Engineer: The target is an SRPBCC family protein from Aquimarina algiphila, possibly just one domain of it: MISIKQTFYLDHNIKDVYEFVNDPVNEVSWVSSVKKVEQMVDDQLRLQYDFLGRKETFVMQISTEAFHLRNYKSVEGAFPMKGQQSFESIKNGKATKFDWYFEMDPGKYFGLIPLMIIKKATEKVMKKDGTNLNKLISQSMMSV

The starting binder is a nanobody, numbered sequentially along its chain: EVQLVESGGGLVQAGGSLRLSCVASGITVSEAFLAWYRQPPGNERDWVATIDEDFIMYADSVKGRFTVSRDNAKNTLYLQMNSLEPEDTATYYCWDIIDNIWGQGTLVTVSS

Here is the predicted structure of the unmutated complex.
Amino acid sequence: MISIKQTFYLDHNIKDVYEFVNDPVNEVSWVSSVKKVEQMVDDQLRLQYDFLGRKETFVMQISTEAFHLRNYKSVEGAFPMKGQQSFESIKNGKATKFDWYFEMDPGKYFGLIPLMIIKKATEKVMKKDGTNLNKLISQSMMSV
Amino acid sequence: EVQLVESGGGLVQAGGSLRLSCVASGITVSEAFLAWYRQPPGNERDWVATIDEDFIMYADSVKGRFTVSRDNAKNTLYLQMNSLEPEDTATYYCWDIIDNIWGQGTLVTVSS
Repeated sequence: MISIKQTFYLDHNIKDVYEFVNDPVNEVSWVSSVKKVEQMVDDQLRLQYDFLGRKETFVMQISTEAFHLRNYKSVEGAFPMKGQQSFESIKNGKATKFDWYFEMDPGKYFGLIPLMIIKKATEKVMKKDGTNLNKLISQSMMSV
Repeated sequence: EVQLVESGGGLVQAGGSLRLSCVASGITVSEAFLAWYRQPPGNERDWVATIDEDFIMYADSVKGRFTVSRDNAKNTLYLQMNSLEPEDTATYYCWDIIDNIWGQGTLVTVSS
């Protein structure tokens, strides 16, 4: 089992960050391993991942506490994975502390790649994705 | 655009050595998370080795015989292969793990 927790400080208010992250249309734009998203019924997303040379489709169950918490958990896919995204307003409402927890139990899905390598690759991708959120949220606001 | 180009493959006798090169463009090798894979004839691609800025790891089958290194000035990843065996016969690939970009491959044939 692999677990990762990372923290990002975003220069946007909590409403803008939460609404960007929670909008399925945006999943493909900021989560680089996700190549396709379909919104399903019952707060589920069908996601096509491309990661470490593997393409796989997962169905994720989403649950939220608005402006506070977004959870996702695989209900279909090659292996169990889940995540938690937490949002805390800081700097008098001008910025957001974004905490991203992720875990997966890939077993031998990635073949002979050692778990430590899988974890390091996941950490690098999540860090890049979370770091890019500031820019991507700014860009989405200019399109309105 | 990320591109990876392997070279240095060829025919070598068992016990011999070869050095493979992977020249990168569109990424900086010193910052990249890269791997060597190989595909034996009629088989799937197998992991050989992985390198990033502060970490190197090898498959058990090549540990002690193969060495990964890089030349940051030439933006090139190397695979030094020593004590080659016929079972090392394969097409060798360089892989940019994060961007999921593969080179075209270079064939290594180890004769008995």

How does it sit?

Analyst: Every structure and binding outcome here comes from computer modelling, and none is measured. The nanobody lies against a target helix, with F33, T50, F55 and I98 covering a stretch from M116 to V125. The binder's acidic D52, E53 and D54 form salt bridges with that helix's K120 and K124, while its W47 and M57 meet target P114 just before the helix. In CDR3, W95 rests on target L52 and N100 hydrogen-bonds to target D50. This design is the first incumbent, against which variants are compared.

Engineer: What does F33I do in CDR1?

Analyst: Predicted binding is about the same, so the incumbent stays. Isoleucine keeps the ring's contacts with target K120, A121 and K124 but misses I117. Binder D52 loses its salt bridge to K124, while E31, W95 and N100 gain contacts, so the changes may cancel.

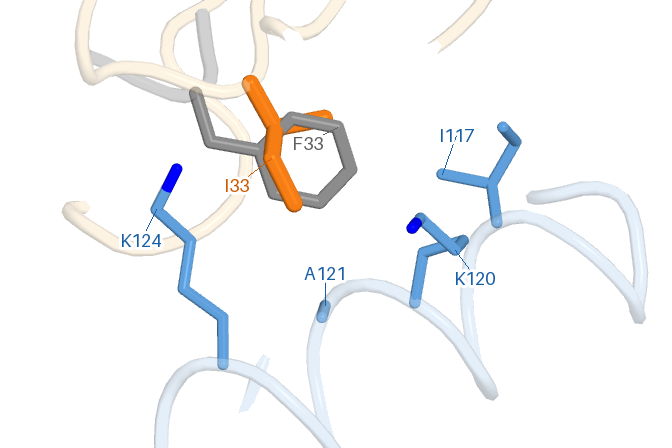
F33I near target I117, K120, A121 and K124, with the old side chain gray, the new one orange and target residues blue. Only one of the repeated predictions is pictured each time, with dashes for its possible hydrogen bonds; the text goes by what most predictions agree on, which may be fewer bonds.

Engineer: And D52G in CDR2?

Analyst: The modelled interaction gets weaker. The aspartate pairs with target K120 and K124, and glycine has no side chain to do so. That loss is a likely cause, though the variant's pose is uncertain.

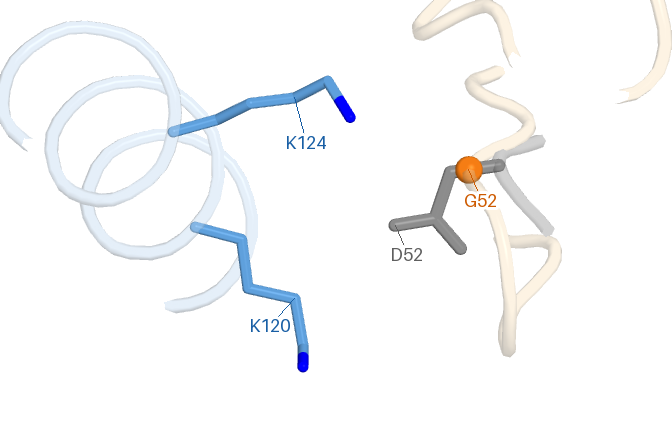
D52G beside target K120 and K124.

Engineer: How does I98S fare in CDR3?

Analyst: It is predicted to impair binding, and no reliable pose emerges. Isoleucine covers target A121, K124 and V125, a largely nonpolar surface that a small, polar serine probably suits poorly.

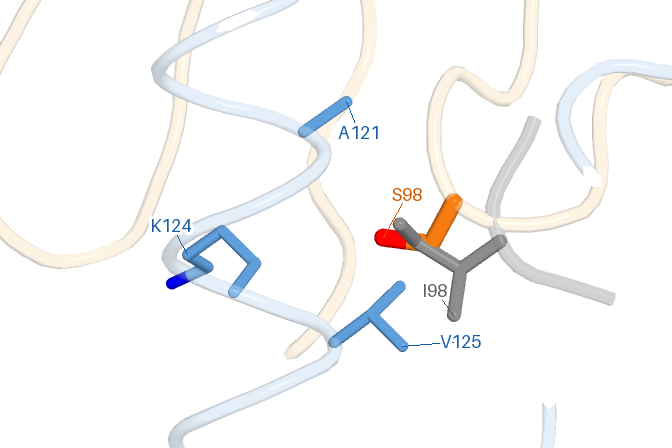
I98S with target A121, K124 and V125.

Engineer: What about D52Y+E53Y?

Analyst: It ranks far lower. Both acids pair with target K124, and D52 with K120 too. Tyrosines remove those charges and add bulk. Either effect could matter, and the model cannot place this variant with confidence.

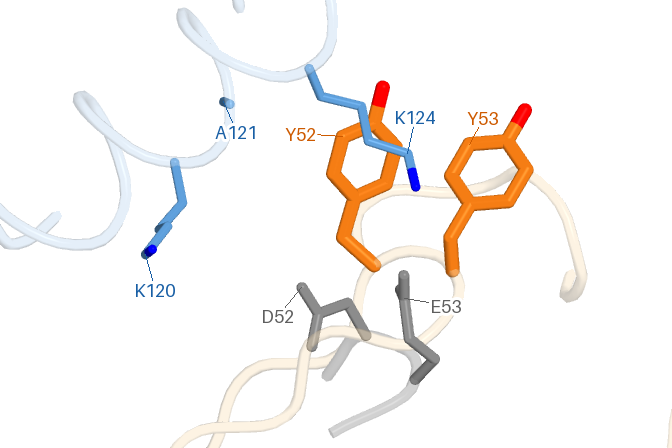
D52Y+E53Y near target K120, A121 and K124.

Engineer: Then T50A+D52S+D54Y+I97L?

Analyst: The modelled interface deteriorates. Two acids that pair with target K120 disappear, and position 50 shrinks where it meets target I117. The original I97 only grazes target L52 and A121. Lost charge is a plausible cause, but the pose is unresolved and no substitution is isolated.

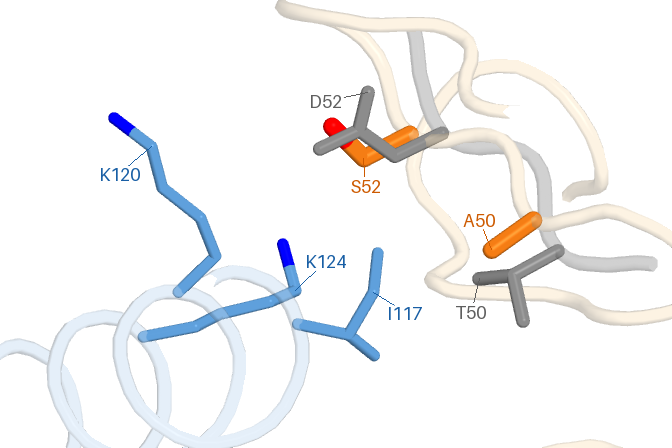
D52S and T50A with target I117, K120 and K124.

Engineer: What happens with N100K?

Analyst: Predicted binding is weaker. Asparagine hydrogen-bonds to target D50, and although lysine could in principle pair with that acid, no dependable pose appears. Opposite charge alone seems insufficient here.

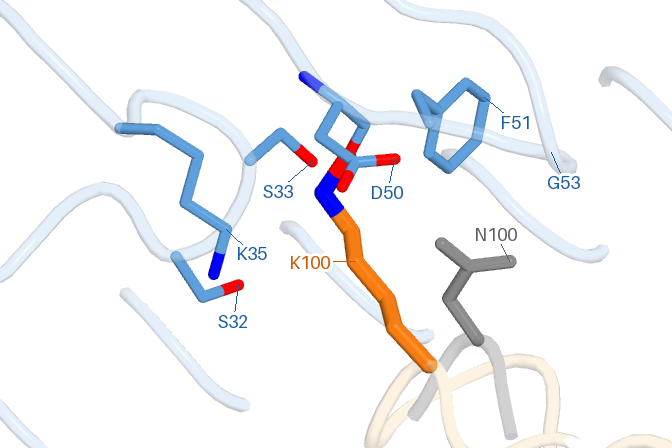
N100K among target residues including D50, F51 and G53.

Engineer: And E53D?

Analyst: The ranking hardly moves, and the incumbent stays. The shorter acid loses the salt bridge to target K124 and makes no lasting contact, which suggests this bridge contributes little.

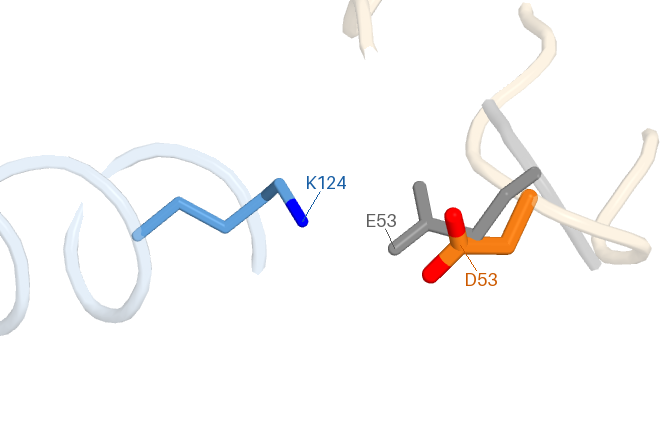
E53D beside target K124.

Engineer: What does F33L give?

Analyst: The modelled interaction gets stronger, and this becomes the incumbent. Leucine packs against target K120, A121 and K124, giving up I117, while binder W95 gains target I113. Isoleucine makes those same contacts without a benefit, so they don't explain the difference. Leucine's shape may simply fit the helix better.

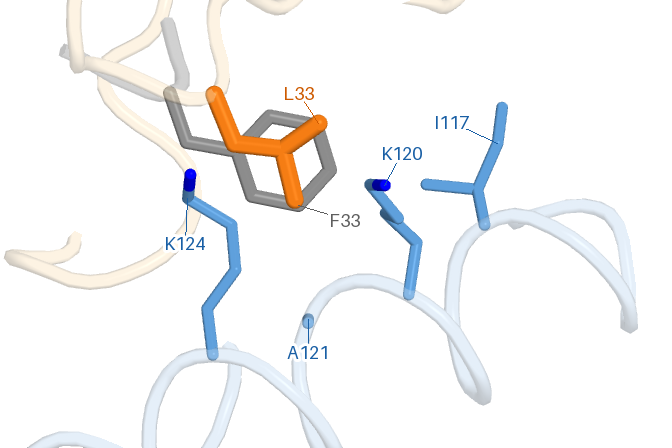
F33L with target I117, K120, A121 and K124.

Engineer: From there, E31L+L33I+D52L+I97N?

Analyst: Predicted binding is much weaker, with no trustworthy pose. Binder D52 can no longer pair with target K120, the favored L33 is replaced, and position 97 turns polar beside target L52, I117 and A121. E31 bonds to target K124 through its backbone, which leucine could retain. The individual effects can't be separated.

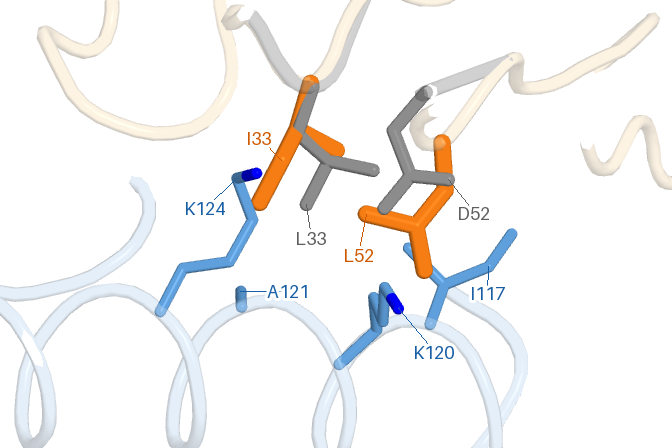
D52L and L33I laid onto the earlier pose, near target I117, K120, A121 and K124.

Engineer: How about W95M+N100Y?

Analyst: The modelled interface improves greatly, and both substitutions join the incumbent. Methionine gives up the tryptophan's contact with target I113, while tyrosine covers target L52 as well as the G53 that asparagine touches. Binder I97 now reaches I113, and framework Y37 packs on target L112 and hydrogen-bonds to its backbone. Removing a bulky ring while adding another may let the surfaces settle closer, but neither substitution earns the credit alone.

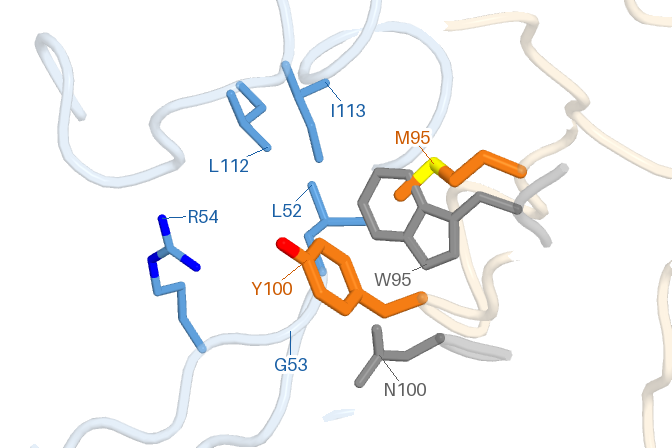
N100Y and W95M with target L52, G53, R54, L112 and I113.

Engineer: Next, I97L+I98V?

Analyst: This variant ranks much lower. Position 97 trades target I113 and I117 for L52, and the smaller valine holds target K124 and V125 but loses A121. The pose shifts: binder W47 and M57 gain packing, but Y37 leaves target L112 and E31 loses its bond to target K124. Those losses may outweigh the gains.

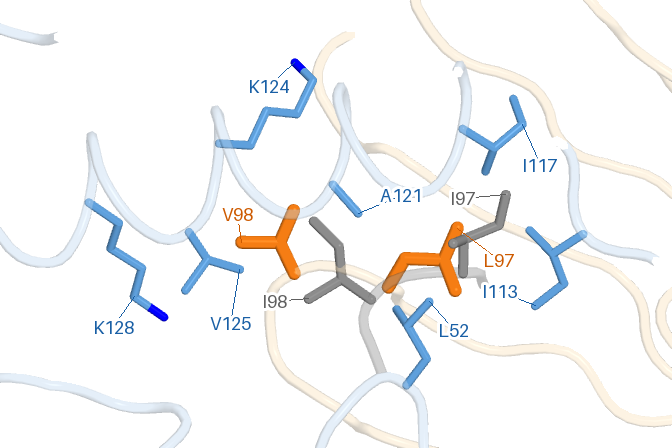
I98V and I97L with target L52, I113, I117, A121, K124 and V125.

Engineer: What of T50P+I97S+I98A+Y100R?

Analyst: It is predicted to impair binding severely. All four original residues pack against the target: T50 on I117, I97 on I113 and I117, I98 around V125, and Y100 on L52 and G53. Smaller or more polar replacements probably strip away nonpolar contact, and proline may distort the backbone, though the pose is too uncertain to tell.

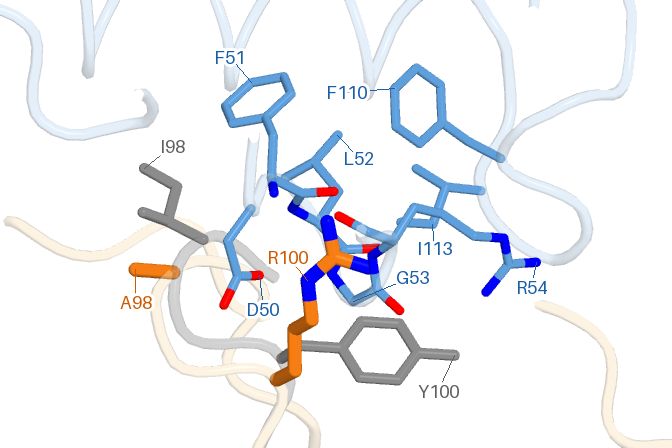
Y100R and I98A laid onto the earlier pose, with target residues including D50, L52, G53 and I113.

Engineer: And I97V+Y100D?

Analyst: The modelled interaction gets far weaker. Valine only brushes target L52, I117 and A121, losing the packing on I113 and I117, and binder W102 loses target L112. Aspartate still touches target L52 and G53, but its charge may be unwelcome near that leucine and the target's acidic D50.

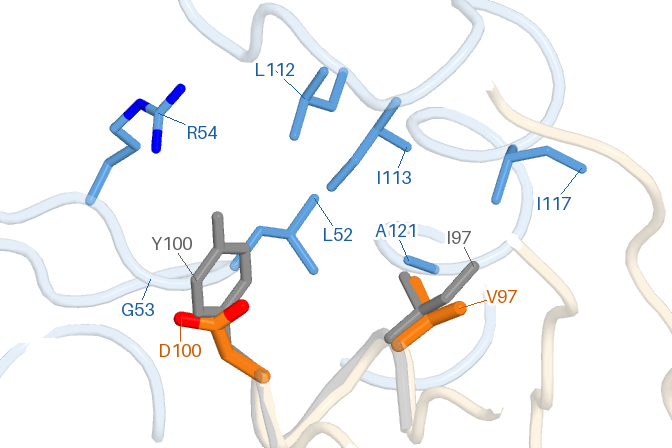
Y100D and I97V with target residues including L52, G53, I113 and I117.

Engineer: How does T50V+D52P+I98Y+Y100I compare?

Analyst: The modelled interface deteriorates sharply, leaving no credible pose. Proline removes the salt bridges to target K120 and K124, and tyrosine may crowd the helix near target V125. The residues facing target I117 and L52 change too, so the cause stays open.

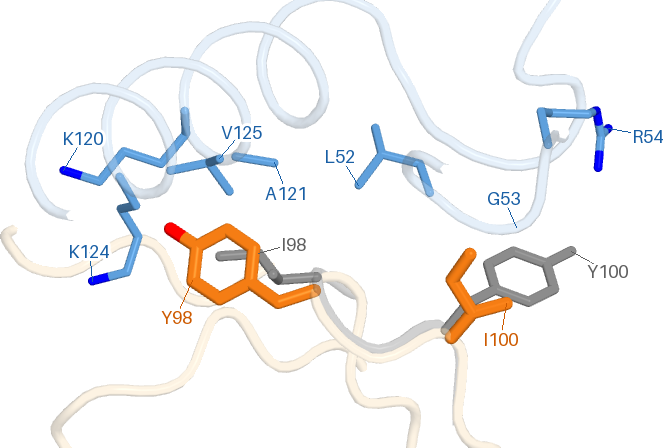
Y100I and I98Y laid onto the earlier pose, with target residues including L52, G53, K124 and V125.

Engineer: What about T28N+I97L+I98V+Y100N?

Analyst: Predicted binding is stronger, making this the incumbent. The restored N100 hydrogen-bonds to the backbone of target D50, L52 and G53 and to the D50 side chain, and packs on target F51. Binder L97 meets target L52 and I113, while V98 holds target K124 and V125. In the framework, E44 gains a salt bridge to target R54, and D46 takes over from Y37 at target L112. Binder E31 loses its bond to target K124.

The same I97L+I98V pair ranks much lower without the other two substitutions, so context matters. Position 28 makes no lasting contact with either residue, which points to the asparagine network at 100 as the likelier difference, though that is not isolated.

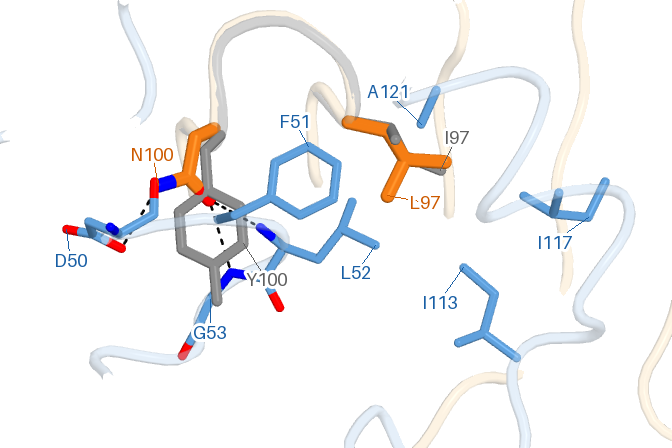
Y100N and I97L, with the old binder laid onto the new pose, near target D50, F51, L52, G53 and I113.

Engineer: And F55M?

Analyst: Predicted binding is essentially unchanged, so F55 stays. The ring touches target M116, I117 and K120, whereas methionine keeps only I117. The extra coverage appears dispensable.

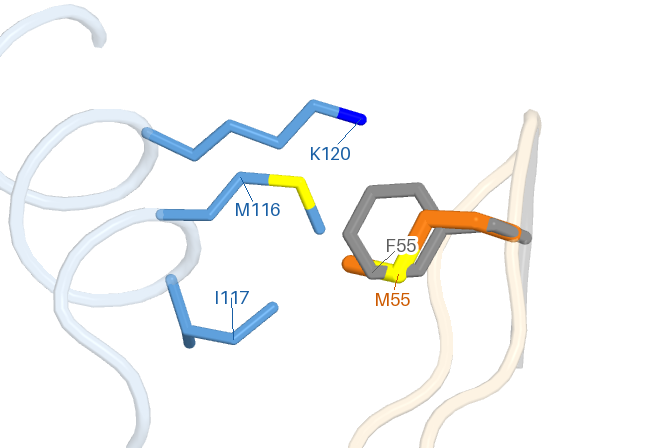
F55M with target M116, I117 and K120.

Engineer: Which design comes out best overall?

Analyst: The one carrying T28N+F33L+W95M+I97L+I98V, with position 100 back at asparagine. It ranks far higher than the start, and its modelled interface is confident. Its sequence is: EVQLVESGGGLVQAGGSLRLSCVASGINVSEALLAWYRQPPGNERDWVATIDEDFIMYADSVKGRFTVSRDNAKNTLYLQMNSLEPEDTATYYCMDLVDNIWGQGTLVTVSS

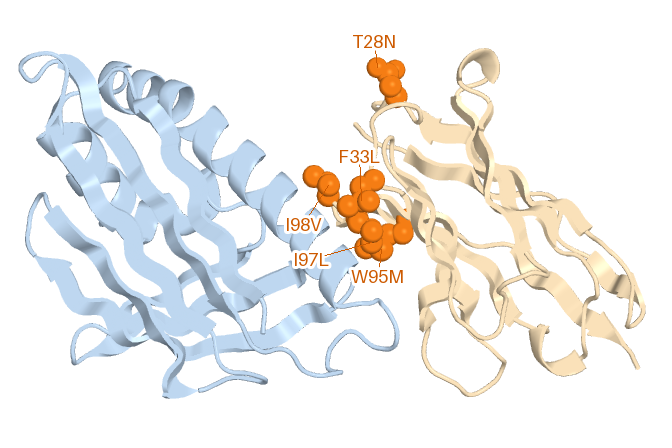
The whole final complex, with the target pale blue, the binder pale orange and side chains that differ from the start as orange spheres.

Engineer: So what does this target want from a binder?

Analyst: The predictions favor nonpolar coverage of the helix and the loop before it, bordered by acids. Binder L33 lies over target K120, A121 and K124, and V98 over K124 and V125. Binder W47, T50, F55 and M57 cover the stretch from target L112 to I117, while M95 and L97 meet target L52. Among the acids, binder D52 and D54 pair with target K120, D99 with K128, and E44 with R54. At binder position 100, the best design has a small, neutral amide bonding to the target's D50 to G53 turn, although tyrosine suits another combination.

The predictions disfavor replacing binder D52, putting serine at 98, or placing a charge at 100, though much of that evidence comes from combined substitutions. E53D and F55M are tolerated. Positions 97, 98 and 100 are best judged together, since the same pair of side chains can rank very differently as its surroundings change.